The target was an inorganic pyrophosphatase from an unclassified Butyrivibrio: MRKEHRDPDYSDIIGKLVNCKMDRPLGSTHPRFPQMVYPVNYGYVEGIFAGDGAEQDIYLLGINEPVEEYFGRVVAVYHRLNDNEDKWIVVPDGYEITEKEILDQISFQERFFEGELYM

The starting binder was a nanobody (VHH) of 120 residues: QVQLQESGGGLVQPGGSLRLSCAASGLTEGIIAMSWYRQAPGKERELVATTQVGVGHTQYADSVKGRFTISRDNAKNTVSLQMNSLKPEDTAVYYCNLLVPERGEMEEYWGQGTQVTVSS

Predicted structure:
């Protein structure tokens, strides 16, 4: 019997302005598998730690060039059910984005995991 | 049980062409990338060309840019490498490589290799 997930509460996170560092800028490759390119900016929030002890991972959407650092607004959280991991979705402040647009852009990596998007 | 079958290698004169093909079977999950590597005697294996599924990204080693073209047939899970303007320096065993998701991780699968020899 699989464990029923709890309803996560992201009200303290969604809407927050955060400073992000990209360790996987748009166009970069996976450090172990050069065959895999990141089609969006992917990184983490400095000083905020996830349940695995690493800094909180984010997707930076709405920026179509590689960047090393960006100050943006969290608009959604992708909650992975399999490993109980969260990925924050960050966009430029005031940037409007739909659930479909988010899911399409993160599918390159997230299609291999079961998860739910919270907005 | 993922299986890769390479074909198309052989002996060719400098300036000639060959087309390598690799068919994948036994896949239970999607493919992240399909690639060609090569290894010449006494050298390390090197990435020659790769195509990332779903993203439309391709990469080539500098030594083959403009001469080699990677292509993929999604319906048949087949990747090909068109090799034009071949040089003796292209002599190597060429290997097909798949990067696939498996149980929340990424795994590589390798073909048996096919010999390409470019000799005058």
């Amino acid at each position: 019997m699989r464990k029923e997930h709890r309803d996560p509460d992201y009200s303290d996170i969604i809407g927050k302005l955060v400073n992000c560092k990209m360790d996987r800028p748009l166009g970069s490759t996976h450090p172990r598998f050069p065959q895999m390119v990141y089609p969006v900016n992917y990184g983490y929030v400095e000083g905020i730690f996830a349940g695995d002890g690493a800094e909180q991972d984010i997707y930076l959407l709405g920026i179509n060039e590689p960047v090393e650092e960006y100050f943006g607004r969290v608009v959604a959280v992708y909650h992975r059910l399999n490993d109980n991991e969260d990925k924050w979705i960050v966009v430029p402040d005031g940037y409007e984005i739909t659930e479909k647009e988010i899911l399409d852009q993160i599918s390159f990596q997230e299609r291999f995991f079961e998860g739910e998007l919270y907005m | 049980q993922v299986q890769l079958q390479e074909s198309g290698g052989g002996l060719v004169q400098p300036g000639g062409s060959l087309r390598l093909s690799c068919a994948a079977s036994g896949l239970t999950e999607g493919i992240i990338a399909m690639s060609w590597y090569r290894q010449a005697p006494g050298k390390e294996r090197e990435l020659v060309a790769t195509t990332q599924v779903g993203v439309g990204h391709t990469q080539y080693a500098d030594s083959v840019k403009g001469r080699f073209t990677i292509s993929r047939d999604n319906a048949k899970n087949t990747v090909s490498l068109q090799m034009n303007s071949l040089k003796p320096e292209d002599t190597a065993v060429y290997y097909c490589n798949l990067l696939v998701p498996e149980r929340g991780e990424m795994e590589e699968y390798w073909g048996q290799g096919t010999q390409v020899t470019v000799s005058s």

The site on the target had two parts: loop residues T29, H30, F33, P34, Q35, M36, V37, P39 and F113, and helical residues F108, R111 and F112. The starting nanobody met this largely nonpolar surface with its three complementarity-determining regions (CDRs) and part of its framework. Residues are numbered sequentially along each chain, not by an antibody convention. All structures were computed, and every effect on binding was judged from a prediction model's assessment of the interface, not measured.

The starting design served as the current lead for the first variant, I32S. In CDR1, I32 lay against target M36 and F112. The predicted effect was negative. The variant could not be placed on the target with confidence, probably because a small, polar serine was a poor substitute for isoleucine beside these hydrophobic side chains.

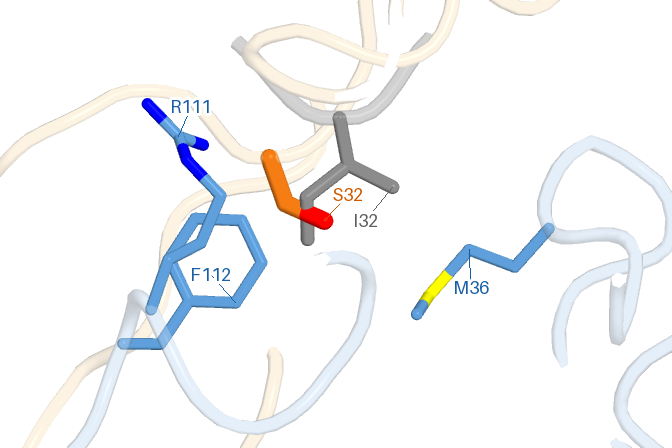
Binder I32S near target M36, R111 and F112, with the old side chain gray, the new one orange and target residues blue. These views use one predicted model apiece and draw its polar contacts as dashes; the text goes by what most predictions agree on, which may be fewer bonds.

The replacement E108S shortened a CDR3 glutamate that rested on target F33 and hydrogen-bonded to target Q35. Computed binding went down, and no reliable pose emerged. Serine can also form hydrogen bonds, but it was probably too short to reach the same partners.

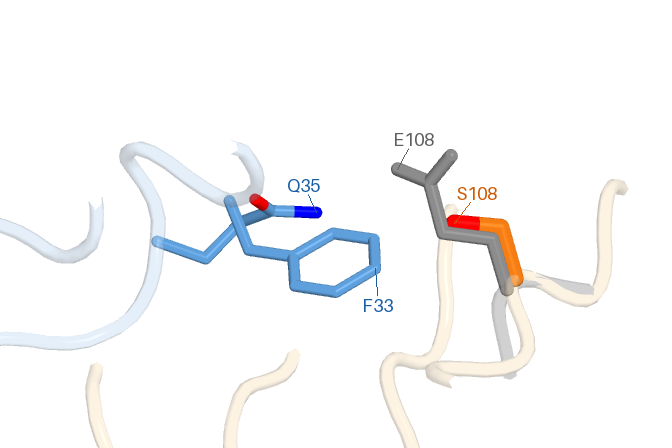
Binder E108S, laid onto the earlier design's pose, with target F33 and Q35.

In CDR1, I31L changed a residue that hydrogen-bonded through its backbone to target R111. Predicted binding was about the same, and the lead was retained. Leucine made the same bond, as might be expected of an interaction that did not use the side chain.

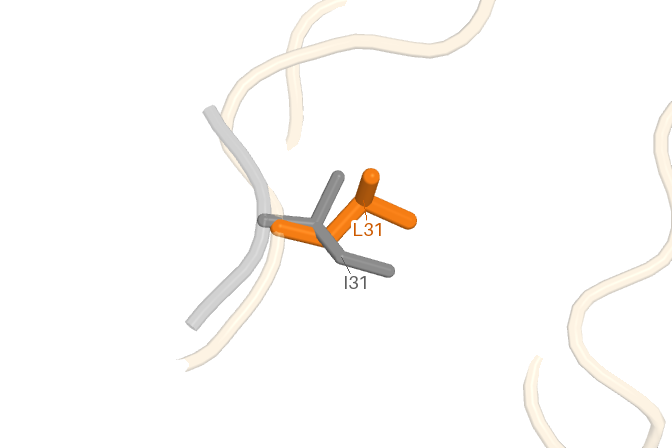
Binder I31L, with no target residue close enough to be drawn.

The next replacement, L99N, fell in CDR3, where leucine contacted target F33 and Q35. This variant was a poorer predicted binder, with an uncertain placement. Asparagine is close to leucine in size, so the likely problem was a polar amide where the target's aromatic ring had met hydrocarbon.

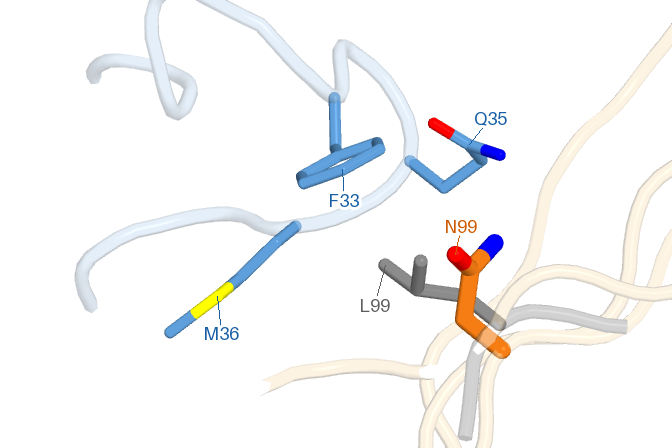
Binder L99N, laid onto the earlier design's pose, with target F33, Q35 and M36.

I31A removed most of the side chain from the CDR1 residue whose backbone bonded to target R111. Computed binding hardly moved, and I31 was kept. The backbone bond survived, and binder V53 gained a contact with R111. The bulk of the isoleucine appeared to contribute little.

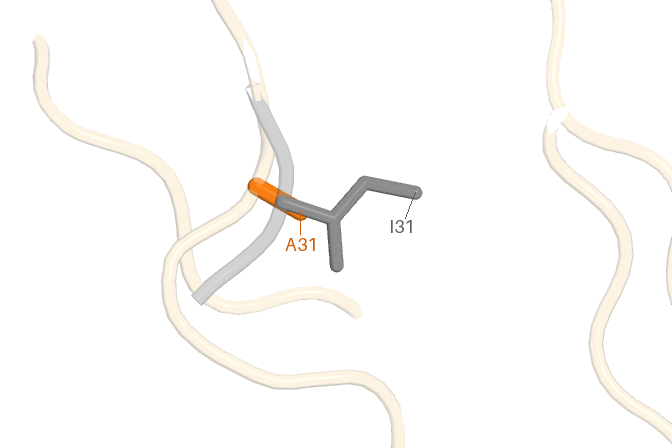
Binder I31A, with no target residue within drawing distance.

T50S took a methyl group from a CDR2 threonine that sat against target Q35. The predicted effect was positive, and this variant became the current lead. Serine still touched Q35, while binder Q59 gained a contact with target V37. The smaller residue may have let CDR2 settle more closely against the target loop.

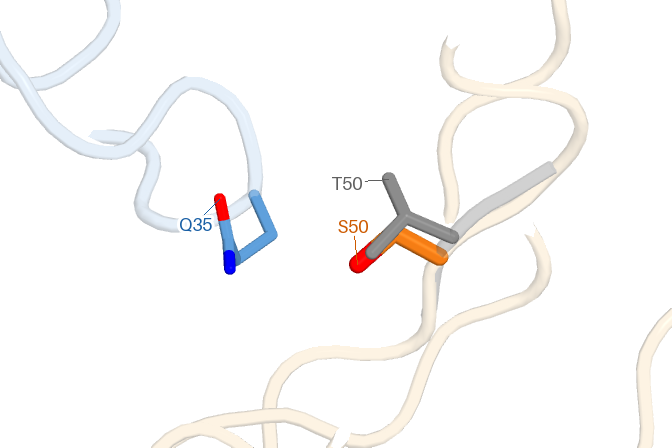
Binder T50S beside target Q35.

With S50 carried forward, S35L enlarged a CDR1 serine that only grazed target Q35. Predicted binding was much weaker, and the model found no convincing arrangement of the complex. There was probably no room for leucine beside the glutamine. A residue that makes little contact can still matter because of the space it leaves.

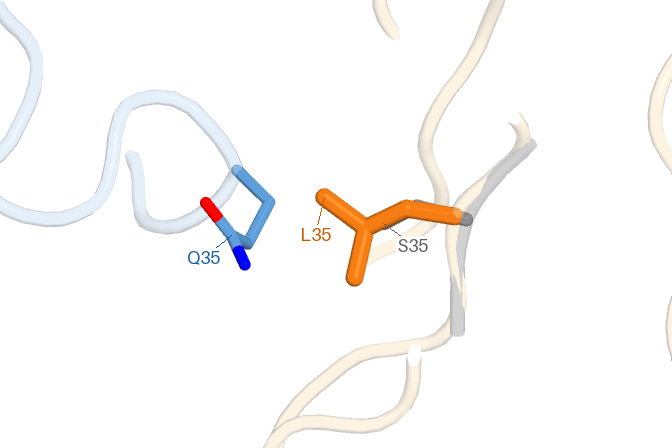
Binder S35L, laid onto the earlier design's pose, with target Q35.

G54A added a methyl group to a CDR2 glycine that had no consistent contact with the target. The predicted effect was neutral, so glycine stayed. Alanine touched target R111, but the backbone hydrogen bonds from binder I31 and V53 to that arginine disappeared. The gain and the losses may have offset each other.

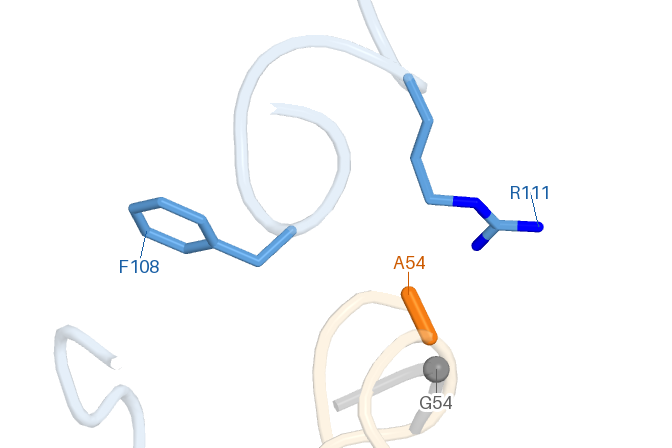
Binder G54A with target F108 and R111.

In CDR3, M106V replaced a methionine that stretched across target H30, F33 and M36. Computed binding went down, leaving no dependable pose to inspect. Valine is also hydrophobic, but its short, branched side chain probably could not span the surface covered by flexible methionine.

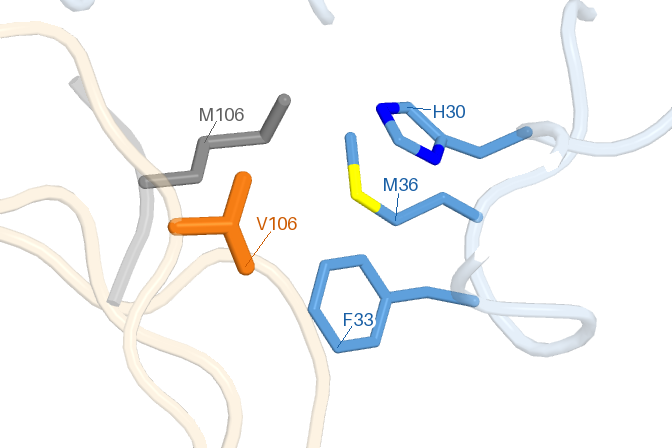
Binder M106V with target H30, F33 and M36.

One variant combined Q52M, H57I and E108Y. In the current lead, Q52 of CDR2 touched target M36 and V37 and hydrogen-bonded to the V37 backbone. Binder H57, also in CDR2, lay on V37, and binder E108 engaged target F33 and Q35. Together the replacements left predicted binding essentially unchanged, and none was adopted.

Binder M52 kept the packing without the hydrogen bond, I57 reached target V37 and P39, and Y108 lay against target F33 and Q35 while preserving a hydrogen bond to the latter. Binder Y37 also gained packing against Q35, whereas binder I32, A33 and V55 lost contact with target M36, Q35 and P39, respectively. Tyrosine seemed to offer the reach that serine had lacked at position 108, although its own effect was not isolated.

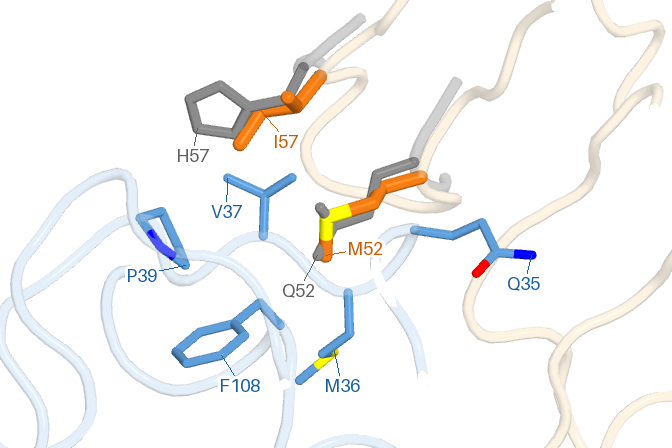
Binder Q52M and H57I with target Q35, M36, V37, P39 and F108.

Q52Y put an aromatic ring in place of the glutamine that touched target M36 and bonded to the backbone of target V37. The result was a far poorer predicted binder that could not be positioned reliably. Methionine had given up the same hydrogen bond in a tolerated combination, so the bulk and rigidity of tyrosine were the likelier cause.

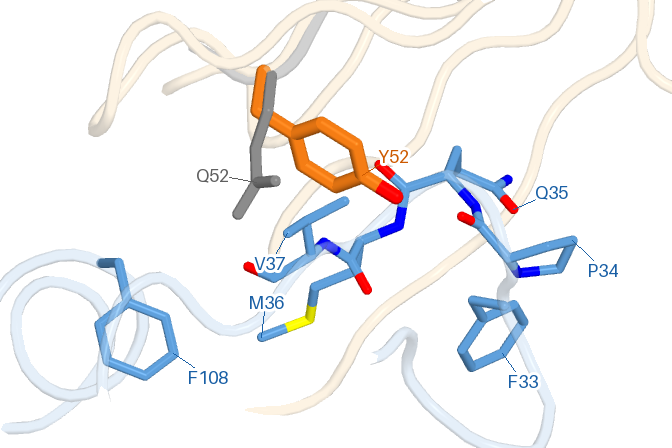
Binder Q52Y, laid onto the earlier design's pose, with target F33 through V37 and F108.

Q52Y was also combined with A33S and S50H. Binder A33, in CDR1, and S50 both bordered target Q35, while Q52 met target M36 and V37. The predicted effect was strongly negative, with no trustworthy pose. Histidine may have crowded Q35, but Q52Y alone had already caused a large drop, so little could be concluded about its companions.

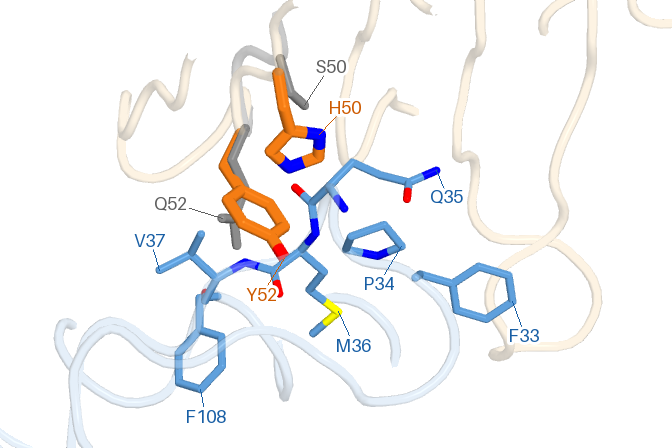
Binder Q52Y and S50H, laid onto the earlier design's pose, with target F33 through V37 and F108.

Another variant carried I32E, S50L and V53T. Binder I32 had touched target M36 and F112, S50 had touched target Q35, and the backbone of V53 in CDR2 had bonded to target R111. Computed binding went down sharply, and the geometry of the complex was uncertain. A charge beside hydrophobic residues and added bulk beside Q35 were both plausible causes, but they could not be separated.

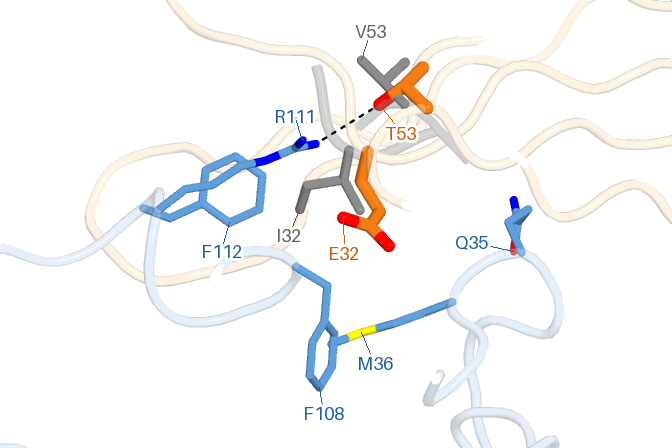
Binder I32E and V53T with target Q35, M36, F108, R111 and F112.

I32L, A33V and H57N together altered binder residues that contacted target M36 and F112, target Q35, and target V37, respectively. Predicted binding was weaker. Without a reliable pose, the contacts could not explain why. The first two replacements preserved hydrophobicity, but their different shapes may have fitted less well.

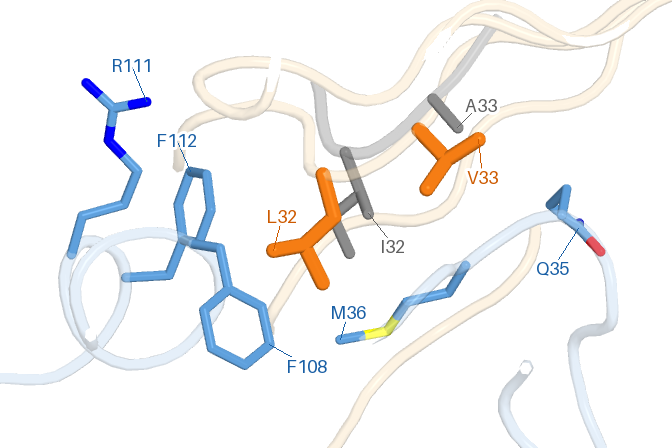
Binder I32L and A33V with target Q35, M36, F108, R111 and F112.

G30N, T58S and P101M placed a replacement in each CDR. Binder G30 and T58 had made no persistent contact with the target, while P101 rested on target F112. Predicted binding was much stronger, and the variant became the current lead with all three replacements.

Both N30 and M101 now lay against target F112, while S58 still had no regular partner. Binder V53 exchanged its backbone bond to target R111 for a packing contact, V55 lost touch with target F108, and H57 with target V37. Fuller enclosure of the F112 ring was a reasonable explanation for the gain, though no single replacement could be credited.

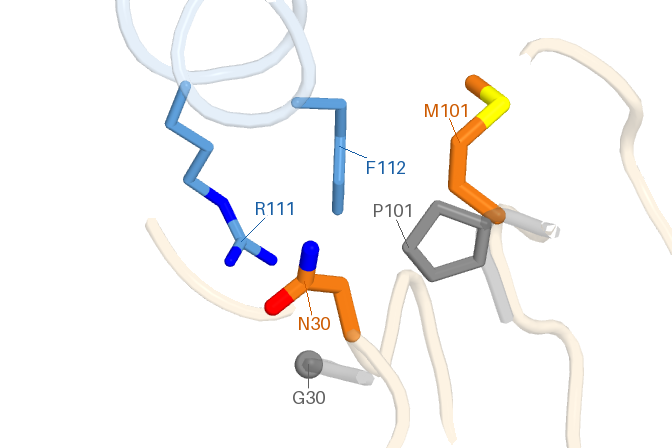
Binder P101M and G30N with target R111 and F112.

On this new lead, L99I exchanged the leucine against target F33 and Q35 for its isomer. The predicted effect was large and negative. Isoleucine touched the same residues, so the contacts did not account for the loss. Taken with L99N, the result suggested that this position depended on leucine's shape as well as its nonpolar character, since isoleucine branches closer to the backbone.

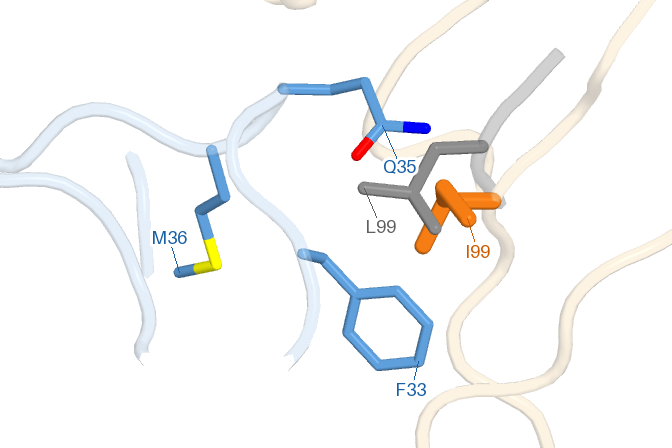
Binder L99I with target F33, Q35 and M36.

N30Y, I32N and V53P were introduced together. Binder N30 had contacted target F112, I32 had contacted target M36 and F112, and V53 had contacted target R111. This was a poorer predicted binder. N32 and P53 kept their positions' partners, but Y30 only brushed F112. Binder M106 also lost target H30, while framework L47 gained target Q35. Looser, more polar packing around F112 may have been responsible.

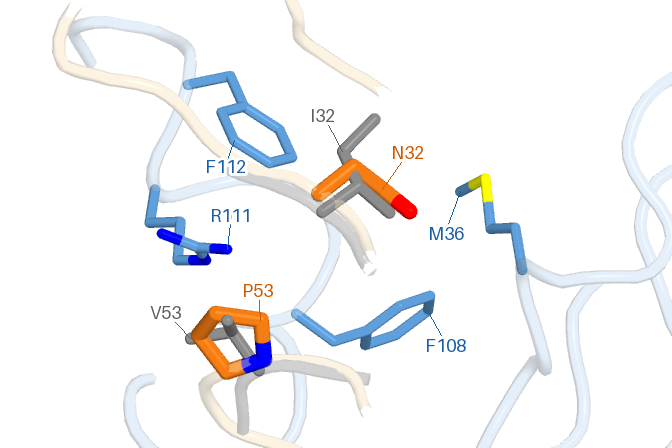
Binder I32N and V53P with target M36, F108, R111 and F112.

I31L was tried again in the current lead, where the I31 backbone still bonded to target R111. There was no appreciable change in computed binding, and isoleucine remained. The bond persisted with leucine, again suggesting that the side chain mattered little.

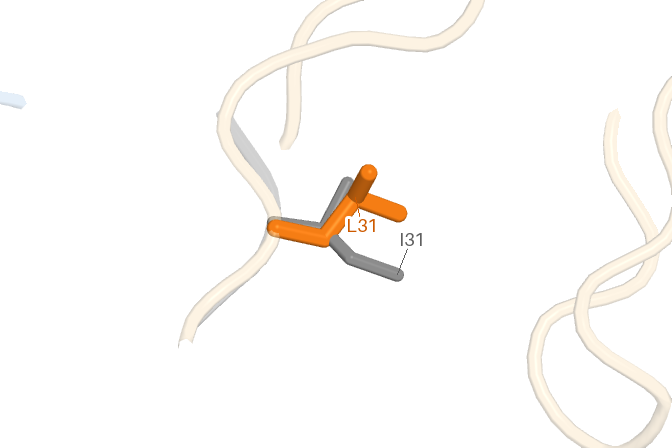
Binder I31L in the current lead, with no target residue near enough to show.

I31L was then joined by G54A and V55L. Binder I31 made its backbone bond to target R111, G54 had no stable contact, and V55 in CDR2 rested on target P39. Predicted binding stayed about level, and the lead was unchanged. L31 and L55 preserved the earlier interactions, and A54 reached target F108 and R111, but binder V53 lost its contact with R111. As before, alanine at position 54 seemed to accompany an exchange of contacts with no net benefit.

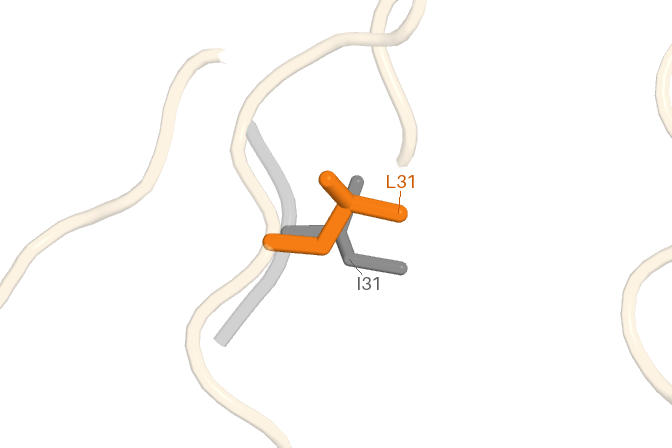
Binder I31L in the combined variant, with no target residue near enough to show.

The best design overall therefore carried G30N, T50S, T58S and P101M: QVQLQESGGGLVQPGGSLRLSCAASGLTENIIAMSWYRQAPGKERELVASTQVGVGHSQYADSVKGRFTISRDNAKNTVSLQMNSLKPEDTAVYYCNLLVMERGEMEEYWGQGTQVTVSS

It was a far better predicted binder than the starting nanobody, although its interface was modelled with only moderate confidence.

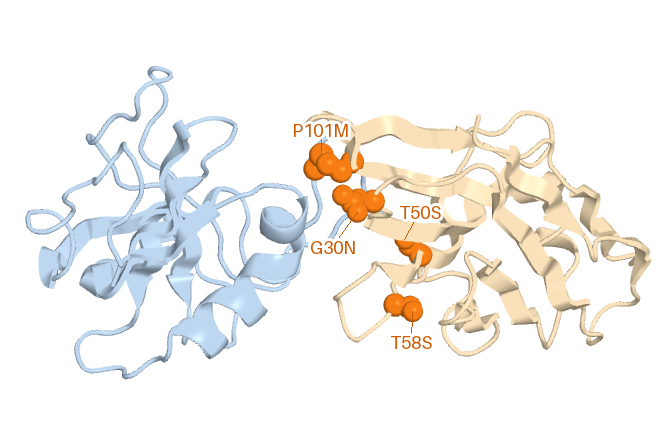
The final complex, with the target pale blue, the binder pale orange and the side chains that differ from the start as orange spheres.

The predictions favored a binder that surrounded target Q35 without crowding it. Small residues at binder positions 33, 35 and 50 appeared to leave it room, while binder Y37, N97 and E108 supplied hydrogen bonds. Against target F33, the preferred side chains were leucine at 99, a long, flexible methionine at 106, and a residue at 108 able to reach both the ring and Q35. Binder L47, Q52 and Q59 covered the loop at target P34, M36 and V37, with a slender side chain suiting position 52. On the helical side, the best design gathered N30, hydrophobic I32 and M101 around target F112, while position 31 acted through its backbone and tolerated leucine or alanine.

The predictions argued against bulk at binder position 35, and possibly at 50, against tyrosine at 52, and against shorter side chains at 106 and 108. They also disfavored polar residues at 32 and 99, and at 99 even the change in branching from leucine to isoleucine.